Biochemist: The target is an IPT/TIG domain-containing protein from Deinococcus: MLLALGCALGLASCAPTITPTAPPAPVIDSGGADLRLDMQSGAQVISFKAGAQAALATTLTLTGNGLAVNDKSCTAQGQQIVCTLPTISATKTYVLPSRGVSKVTASYSRADGKTYTLTAP

The starting design is a 64-residue minibinder: GPYYGAAYFESRAEFLRPLRNAAPFLRDGSDETIRFIANVLARYYGADPDYAFERARRYYEENQ

In silico complex, binder last:
């Protein structure tokens, strides 16, 4: 149903037409974390960097072939390795040397109580 | 600048924990692998990469 707006304008159509006047600016989430998987000559390093907000309840799930880590936060779970990280303070990075990883997924929360996910590569 | 001196680097448990945890992967003694890990750490903590490599190598020599 159209309100009187279209009729007040005197257009041939009474249906409102909303045309964006400009594209929206990109949304930058400075509080969001970043996840990287770096590799060189078989060696791997996973890096999880918190944004402007601390990363809470962070878990990393490692998938691959011949998986290996030596970190107290990590436990083998079936064919995966799951790492439960301590709270990562804003702007700080948790570095995790590893082998055999083809994919790492991070699940974390922020002070807003929402859960966020990242995947690397 | 983005680099810090030796005192900052040596006081950061965040640098030493990944080196300790990488030790099983470094049994071949490869300076290339030690430098790779040290470069990643230096990038995130804003340290001199050459200093980070030498500090990491010393850590492994002292903790064999």
């Amino acid at each position: 149903m159209l309100l009187a707006l279209g009729c007040a304008l005197g257009l041939a159509s009474c249906a409102p037409t909303i045309t964006p006047t400009a594209p929206p600016a990109p949304v930058i989430d400075s509080g969001g974390a970043d996840l990287r998987l770096d590799m060189q000559s078989g060696a791997q390093v996973i890096s999880f960097k918190a944004g402007a907000q601390a990363a809470l309840a962070t878990t990393l799930t490692l998938t691959g072939n011949g998986l290996a880590v030596n970190d107290k936060s990590c436990t083998a779970q079936g064919q995966q390795i799951v790492c439960t990280l301590p709270t990562i303070s804003a702007t700080k990075t948790y570095v995790l040397p590893s082998r055999g990883v083809s994919k790492v997924t991070a699940s974390y929360s922020r002070a807003d109580g929402k859960t966020y996910t990242l995947t690397a590569p | 600048g983005p680099y810090y001196g030796a005192a900052y680097f040596e006081s950061r448990a965040e640098f030493l924990r990944p080196l300790r945890n990488a030790a099983p992967f470094l049994r071949d003694g490869s300076d290339e692998t030690i430098r790779f890990i040290a470069n990643v750490l230096a990038r995130y903590y804003g340290a001199d990469p050459d200093y980070a490599f030498e500090r990491a190598r010393r850590y492994y020599e002292e903790n064999q």

Where do they meet?

Structural biologist: The binder's second helix lies against the target's Ala68–Asn70–Asp71 loop and the stretch from Tyr94 to Arg99. Its third helix crosses the target's strands around Asp38, Val45 and Thr93. Every structure and binding effect here is computed, not measured. Substitutions are in the binder, and each mutant is compared with the working design, the best so far.

Biochemist: Arg17, in the second helix, forms a salt bridge with the target's Asp71 and hydrogen-bonds to Tyr94 and the Val95 backbone. Tighter or looser predicted binding after R17Y?

Structural biologist: Looser, with no reliable pose. Tyrosine cannot supply the positive charge that probably suits Asp71.

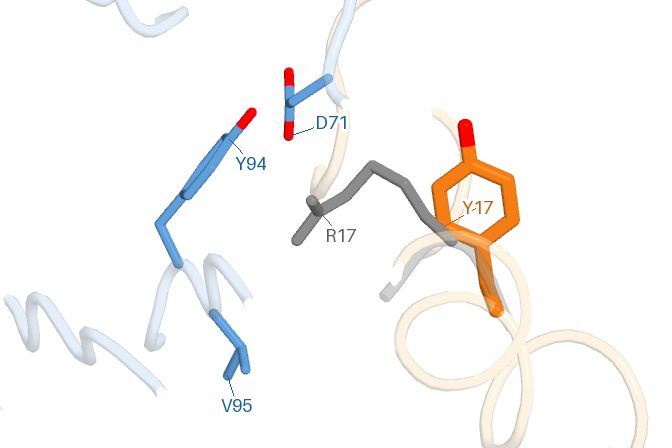
R17Y beside the target's Asp71, Tyr94 and Val95, with the old side chain gray, the new one orange and target residues blue. The close-ups each come from a single predicted structure, whose polar contacts are dashed; the text follows the consensus of the predictions, so the two can differ.

Biochemist: A turn along, Asn21 hydrogen-bonds to the target's Asp71 and Asn70 backbone. Does N21H bring stronger predicted binding?

Structural biologist: No, it weakens, and the placement is uncertain. A rigid ring may be unable to reproduce the amide's hydrogen bonds.

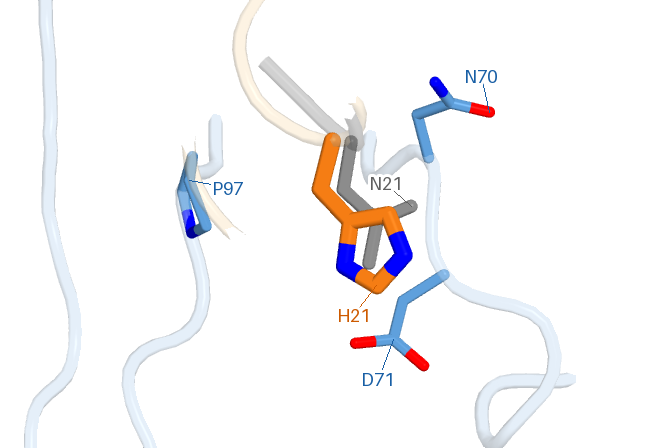
N21H with the target's Asn70, Asp71 and Pro97.

Biochemist: Ile37, in the third helix, grazes the target's Val45. Tell me what I37L does to computed affinity.

Structural biologist: Leaves it about unchanged. Leucine makes the same glancing contact, so we keep the starting design.

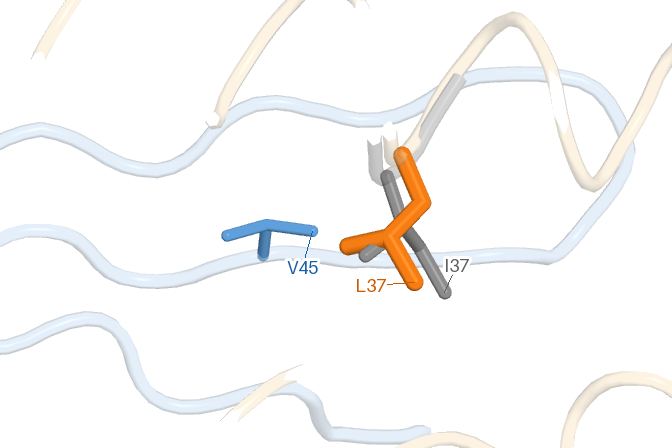
I37L with the target's Val45.

Biochemist: Now combine I37L with N21Q, at that hydrogen-bonding position, and E14D, where Glu14 has no lasting target contact. The predicted effect?

Structural biologist: Positive, and this becomes the working design. Gln21 keeps the hydrogen bonds and also reaches the target's Pro97, while Asp14 brushes Thr93. Arg17 loses its bond to Tyr94. The longer amide may fit better, but the substitutions come together, so none can claim the gain.

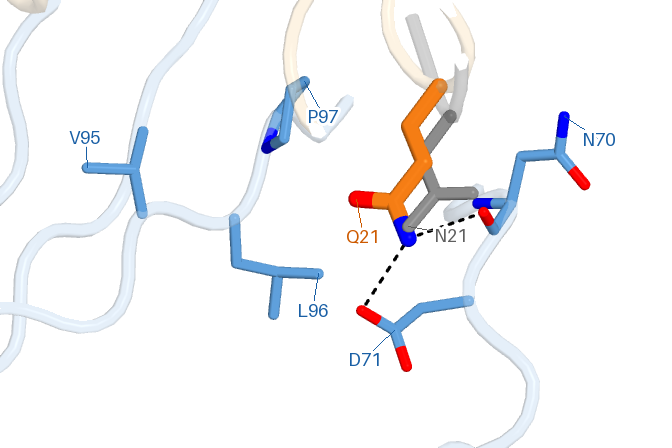
N21Q with the target's Asn70, Asp71 and Pro97.

Biochemist: Arg20 has no regular partner, Gln21 bonds to the target's loop, and Ala22 rests on its Pro97. Do R20E, Q21L and A22V together leave predicted affinity intact?

Structural biologist: No, it drops sharply, with no dependable pose. Leucine cannot make the amide's bonds and valine might crowd Pro97, but their effects can't be separated from each other or the charge reversal.

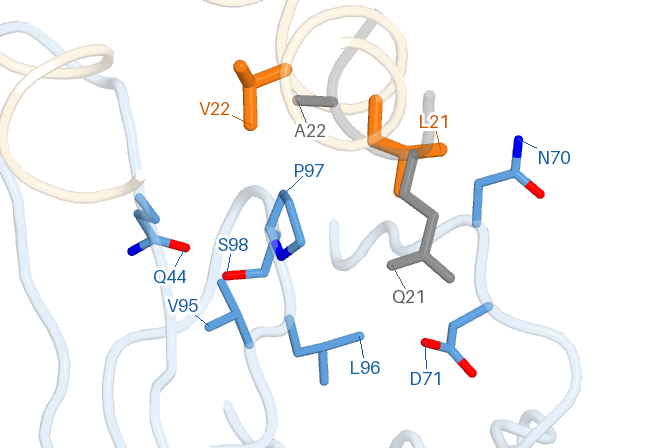
Q21L and A22V with the target's Asn70, Asp71 and Pro97.

Biochemist: Arg17 still pairs with the target's Asp71. Tighter or looser in the model after R17L?

Structural biologist: Much looser, and no convincing pose emerges. As with tyrosine, losing the charge and long polar reach is the likely cost.

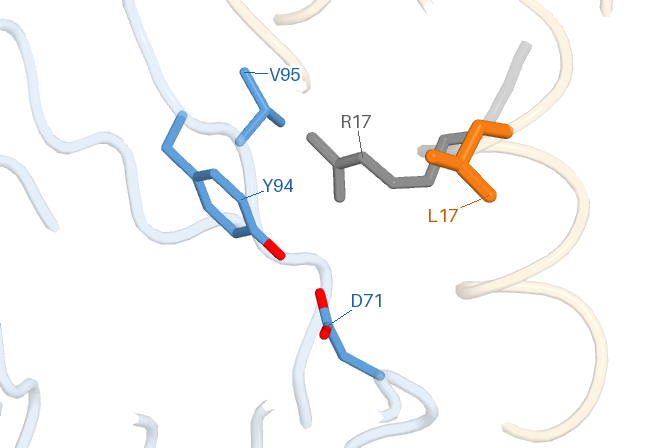
R17L with the target's Asp71, Tyr94 and Val95.

Biochemist: Phe25, late in the second helix, lies against the target's Ala68, Val69 and Pro97 through Arg99. Is F25L expected to strengthen binding?

Structural biologist: Yes, and we carry it forward. Leucine keeps that packing except against Arg99. The binder's Leu26 now touches the target's Ala43, and its Arg27 makes a backbone hydrogen bond with Gly42. A smaller hydrophobic side chain may let this segment settle closer.

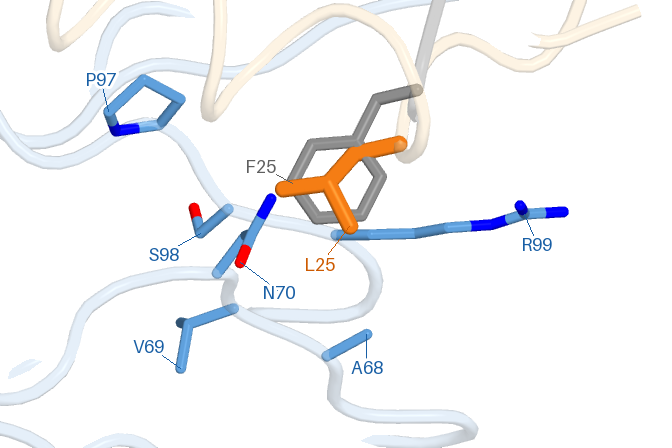
F25L with the target's Ala68, Val69 and Pro97 through Arg99.

Biochemist: Phe36, in the third helix, covers the target's Asp38, Met39, Gln40 and Ala43. What does F36M do to predicted affinity?

Structural biologist: Lowers it greatly. Methionine gains Val45 but loses Met39. A flexible chain probably covers this surface less well than a flat ring.

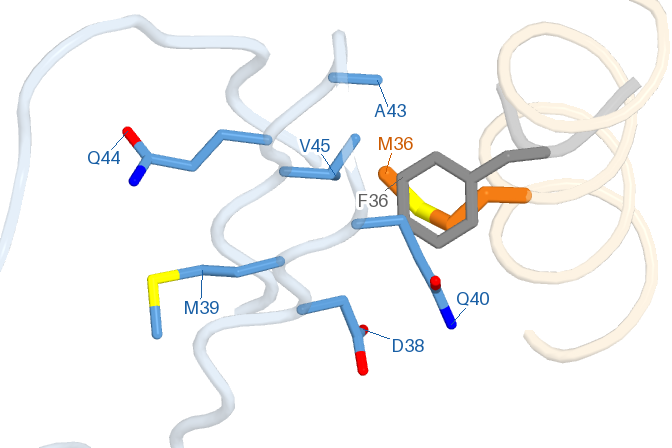
F36M with the target's Asp38, Met39, Gln40, Ala43 and Val45.

Biochemist: Leu41, on the same helix, lightly touches the target's Val45 and Val95. The computed effect of L41E?

Structural biologist: Strongly negative. Glutamate finds no stable partner. A charge probably sits badly near those valines, and could disturb the binder's own packing.

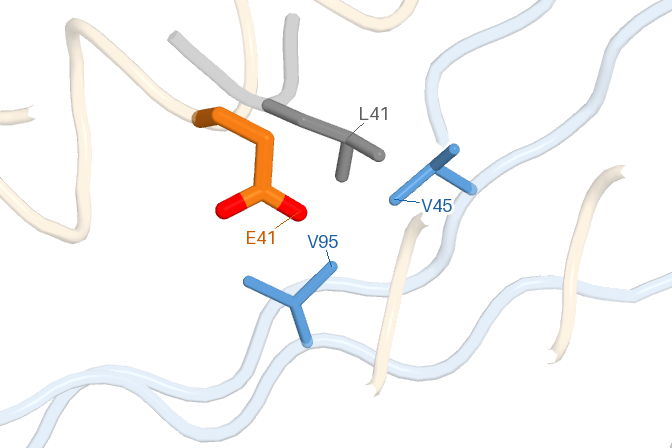
L41E with the target's Val45 and Val95.

Biochemist: Ala7, in the first helix, has no sustained target contact. Does A7M leave modelled affinity intact?

Structural biologist: Yes, essentially. Methionine doesn't engage the target either, and we keep alanine.

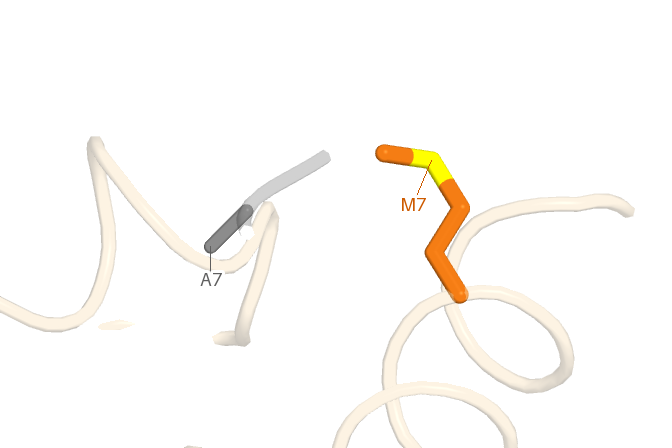
A7M, with the old binder overlaid on the new pose and no target residue near enough to draw.

Biochemist: Tyr44, in the third helix, hydrogen-bonds to the target's Asp38 and Ser47 and leans on Thr93 and Val95. Tighter or looser predicted binding after Y44A?

Structural biologist: Tighter, so it joins the working design. Alanine sits against Thr93 and bonds to it through the backbone. The binder's Gln21 and Leu25 gain backbone hydrogen bonds to Asn70 and Arg99, respectively. Removing the ring may let the binder seat better, outweighing the lost bonds.

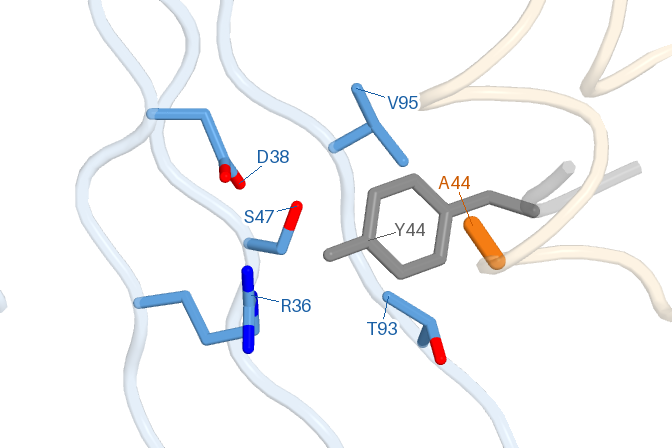
Y44A with the target's Asp38, Ser47, Thr93 and Val95.

Biochemist: Pro24, in the second helix, has a backbone hydrogen bond to the target's Arg99. Does P24R bring stronger computed binding?

Structural biologist: No, it weakens. Arginine only skims Asn70, and the bond to Arg99 goes, as does Arg27's hold on the target's Gly42. Proline's rigidity may keep this stretch aligned.

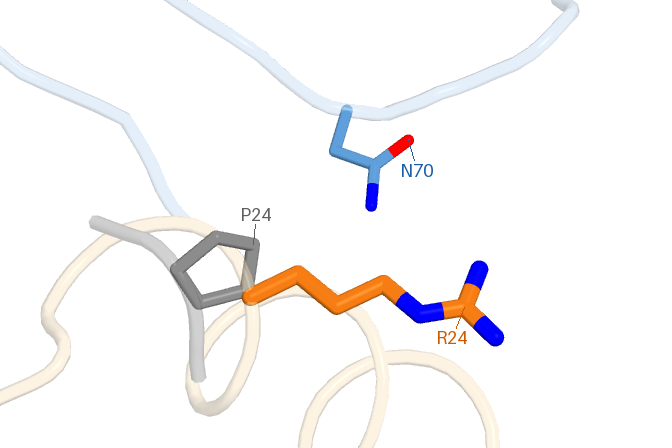
P24R with the target's Asn70.

Biochemist: Leu25 nestles against the target's Ala68, Pro97 and Ser98. Tell me what L25Q does to predicted affinity.

Structural biologist: Lowers it. Glutamine keeps the backbone bond to Arg99 and rests against that residue, but leaves the patch leucine covered. That patch seems to prefer a nonpolar partner.

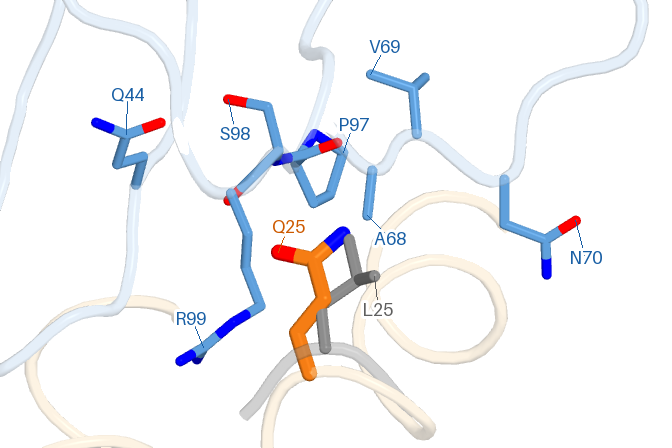
L25Q with the target's Ala68, Pro97, Ser98 and Arg99.

Biochemist: Gln21 bonds to the target's Asn70 and Asp71, Thr33 just reaches Gln40, Ser41 and Ala43, and Ala44 sits on Thr93. The expected effect of Q21W, T33H and A44Q together?

Structural biologist: Strongly negative, with no trustworthy pose. All add bulk, so crowding is plausible, but I can't single out a cause.

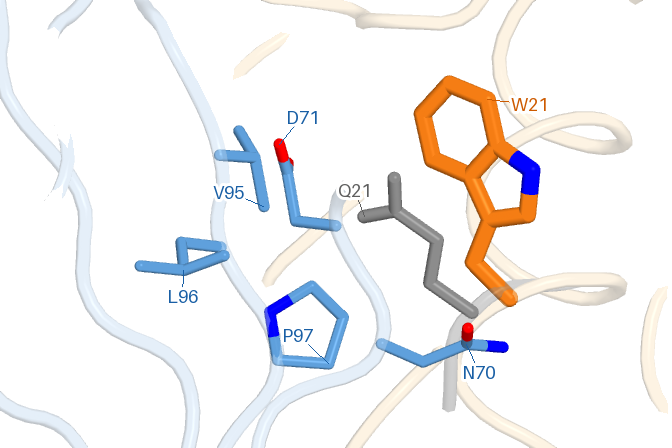
Q21W with the target's Asn70, Asp71 and Pro97.

Biochemist: Phe36 still spans the target's Asp38 to Gln40 and Ala43. Does F36Y leave predicted affinity intact?

Structural biologist: No, it drops, although tyrosine keeps the packing and adds a hydrogen bond to the Met39 backbone. The contacts don't explain it; perhaps the hydroxyl is costly to strip of water.

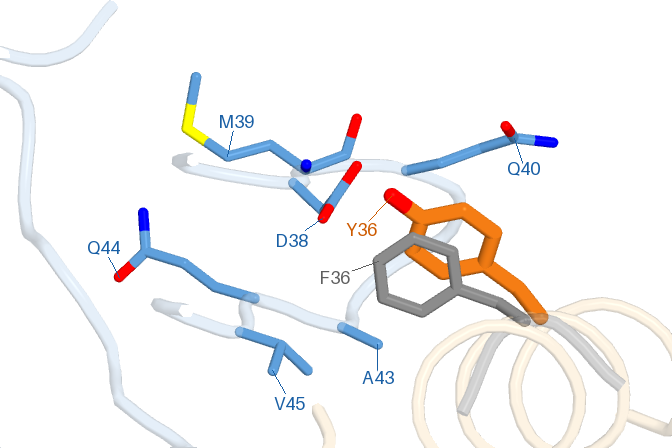
F36Y with the target's Asp38, Met39, Gln40 and Ala43.

Biochemist: Glu32, early in the third helix, scarcely meets the target's Gln40. Tighter or looser in the model after E32L?

Structural biologist: Neither, really. Leucine is equally peripheral, and glutamate stays.

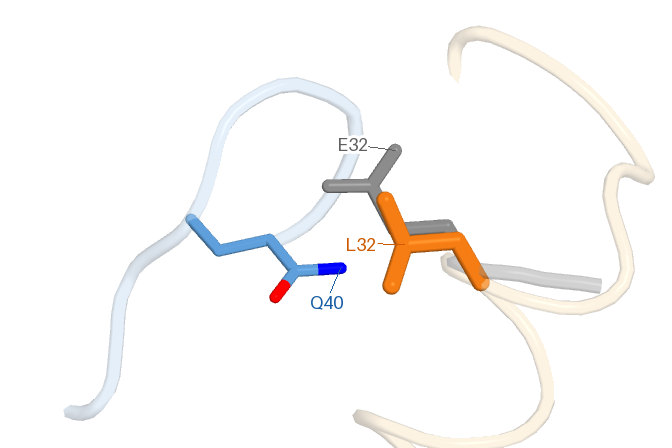
E32L with the target's Gln40.

Biochemist: Back to Leu25, on the target's Ala68, Pro97 and Ser98. Is L25H predicted to strengthen binding?

Structural biologist: No, binding weakens. Histidine touches Pro97 through Arg99 but loses Ala68 and the backbone bond to Arg99, and Arg27 lets go of the target's Gly42. Like glutamine, it may be too polar here.

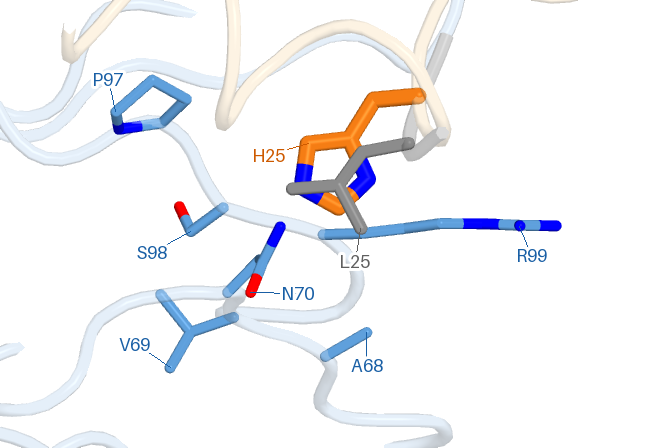
L25H with the target's Ala68, Pro97, Ser98 and Arg99.

Biochemist: Arg17 pairs with the target's Asp71, Val40 touches Asp38 and Val45, and Leu41 touches Val95. What do R17K, V40Q and L41I do to computed affinity?

Structural biologist: Leave it about the same, so they aren't adopted. Lysine hydrogen-bonds to Tyr94 without the salt bridge, glutamine keeps valine's partners, and isoleucine loses contact. The binder's Glu32 gains a bond to the target's Ser41. Keeping a positive charge at 17 and a hydrophobic residue at 41 may suffice, though gains could be masking losses.

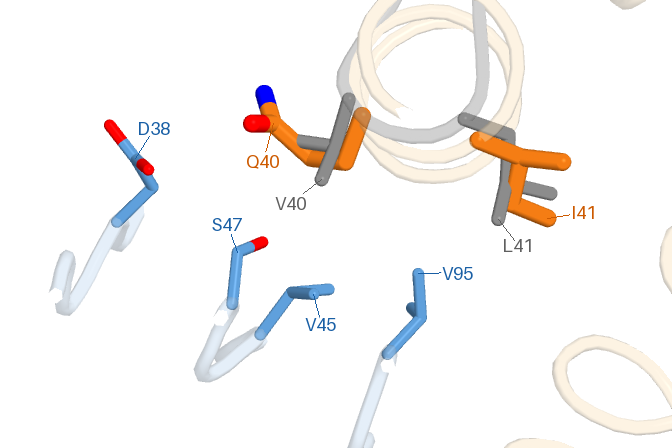
V40Q and L41I with the target's Asp38, Val45 and Val95.

Biochemist: Ala22 rests on the target's Pro97. The predicted effect of A22G?

Structural biologist: Negative. Glycine hardly reaches Pro97. The missing methyl probably costs both packing and helix stability.

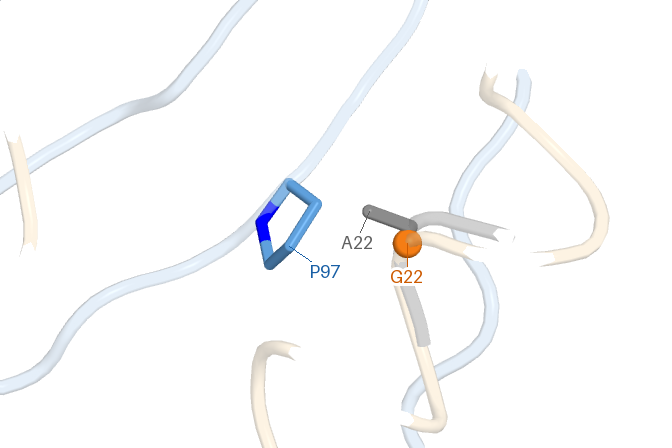
A22G with the target's Pro97.

Biochemist: Which design comes out best overall?

Structural biologist: The one carrying E14D, N21Q, F25L, I37L and Y44A. It is predicted to bind far better than the start, with a confidently modelled interface: GPYYGAAYFESRADFLRPLRQAAPLLRDGSDETIRFLANVLARAYGADPDYAFERARRYYEENQ

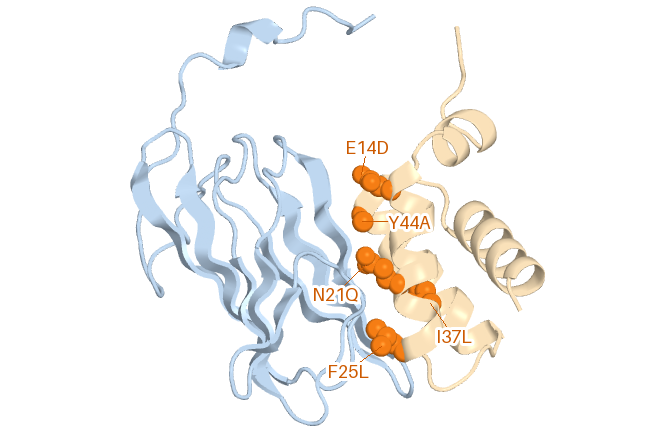
The final complex, with the target pale blue, the binder pale orange and side chains that differ from the start as orange spheres.

Biochemist: So what does this target want from a binder?

Structural biologist: On the binder's second helix, the predictions favor arginine at 17, or possibly lysine, near the target's Asp71 and Tyr94, and an amide at 21 for Asn70 and Asp71. Around the target's Pro97 to Arg99, they favor alanine at 22, proline at 24 and leucine at 25. On the third helix, they favor phenylalanine at 36, a hydrophobic residue at 41, and little bulk at 44, against the target's Thr93. Binder positions 7, 32 and 37 tolerate the substitutions tried.

They disfavor tyrosine or leucine at 17, histidine at 21, glycine at 22, arginine at 24, polar side chains at 25, methionine or tyrosine at 36, and a negative charge at 41.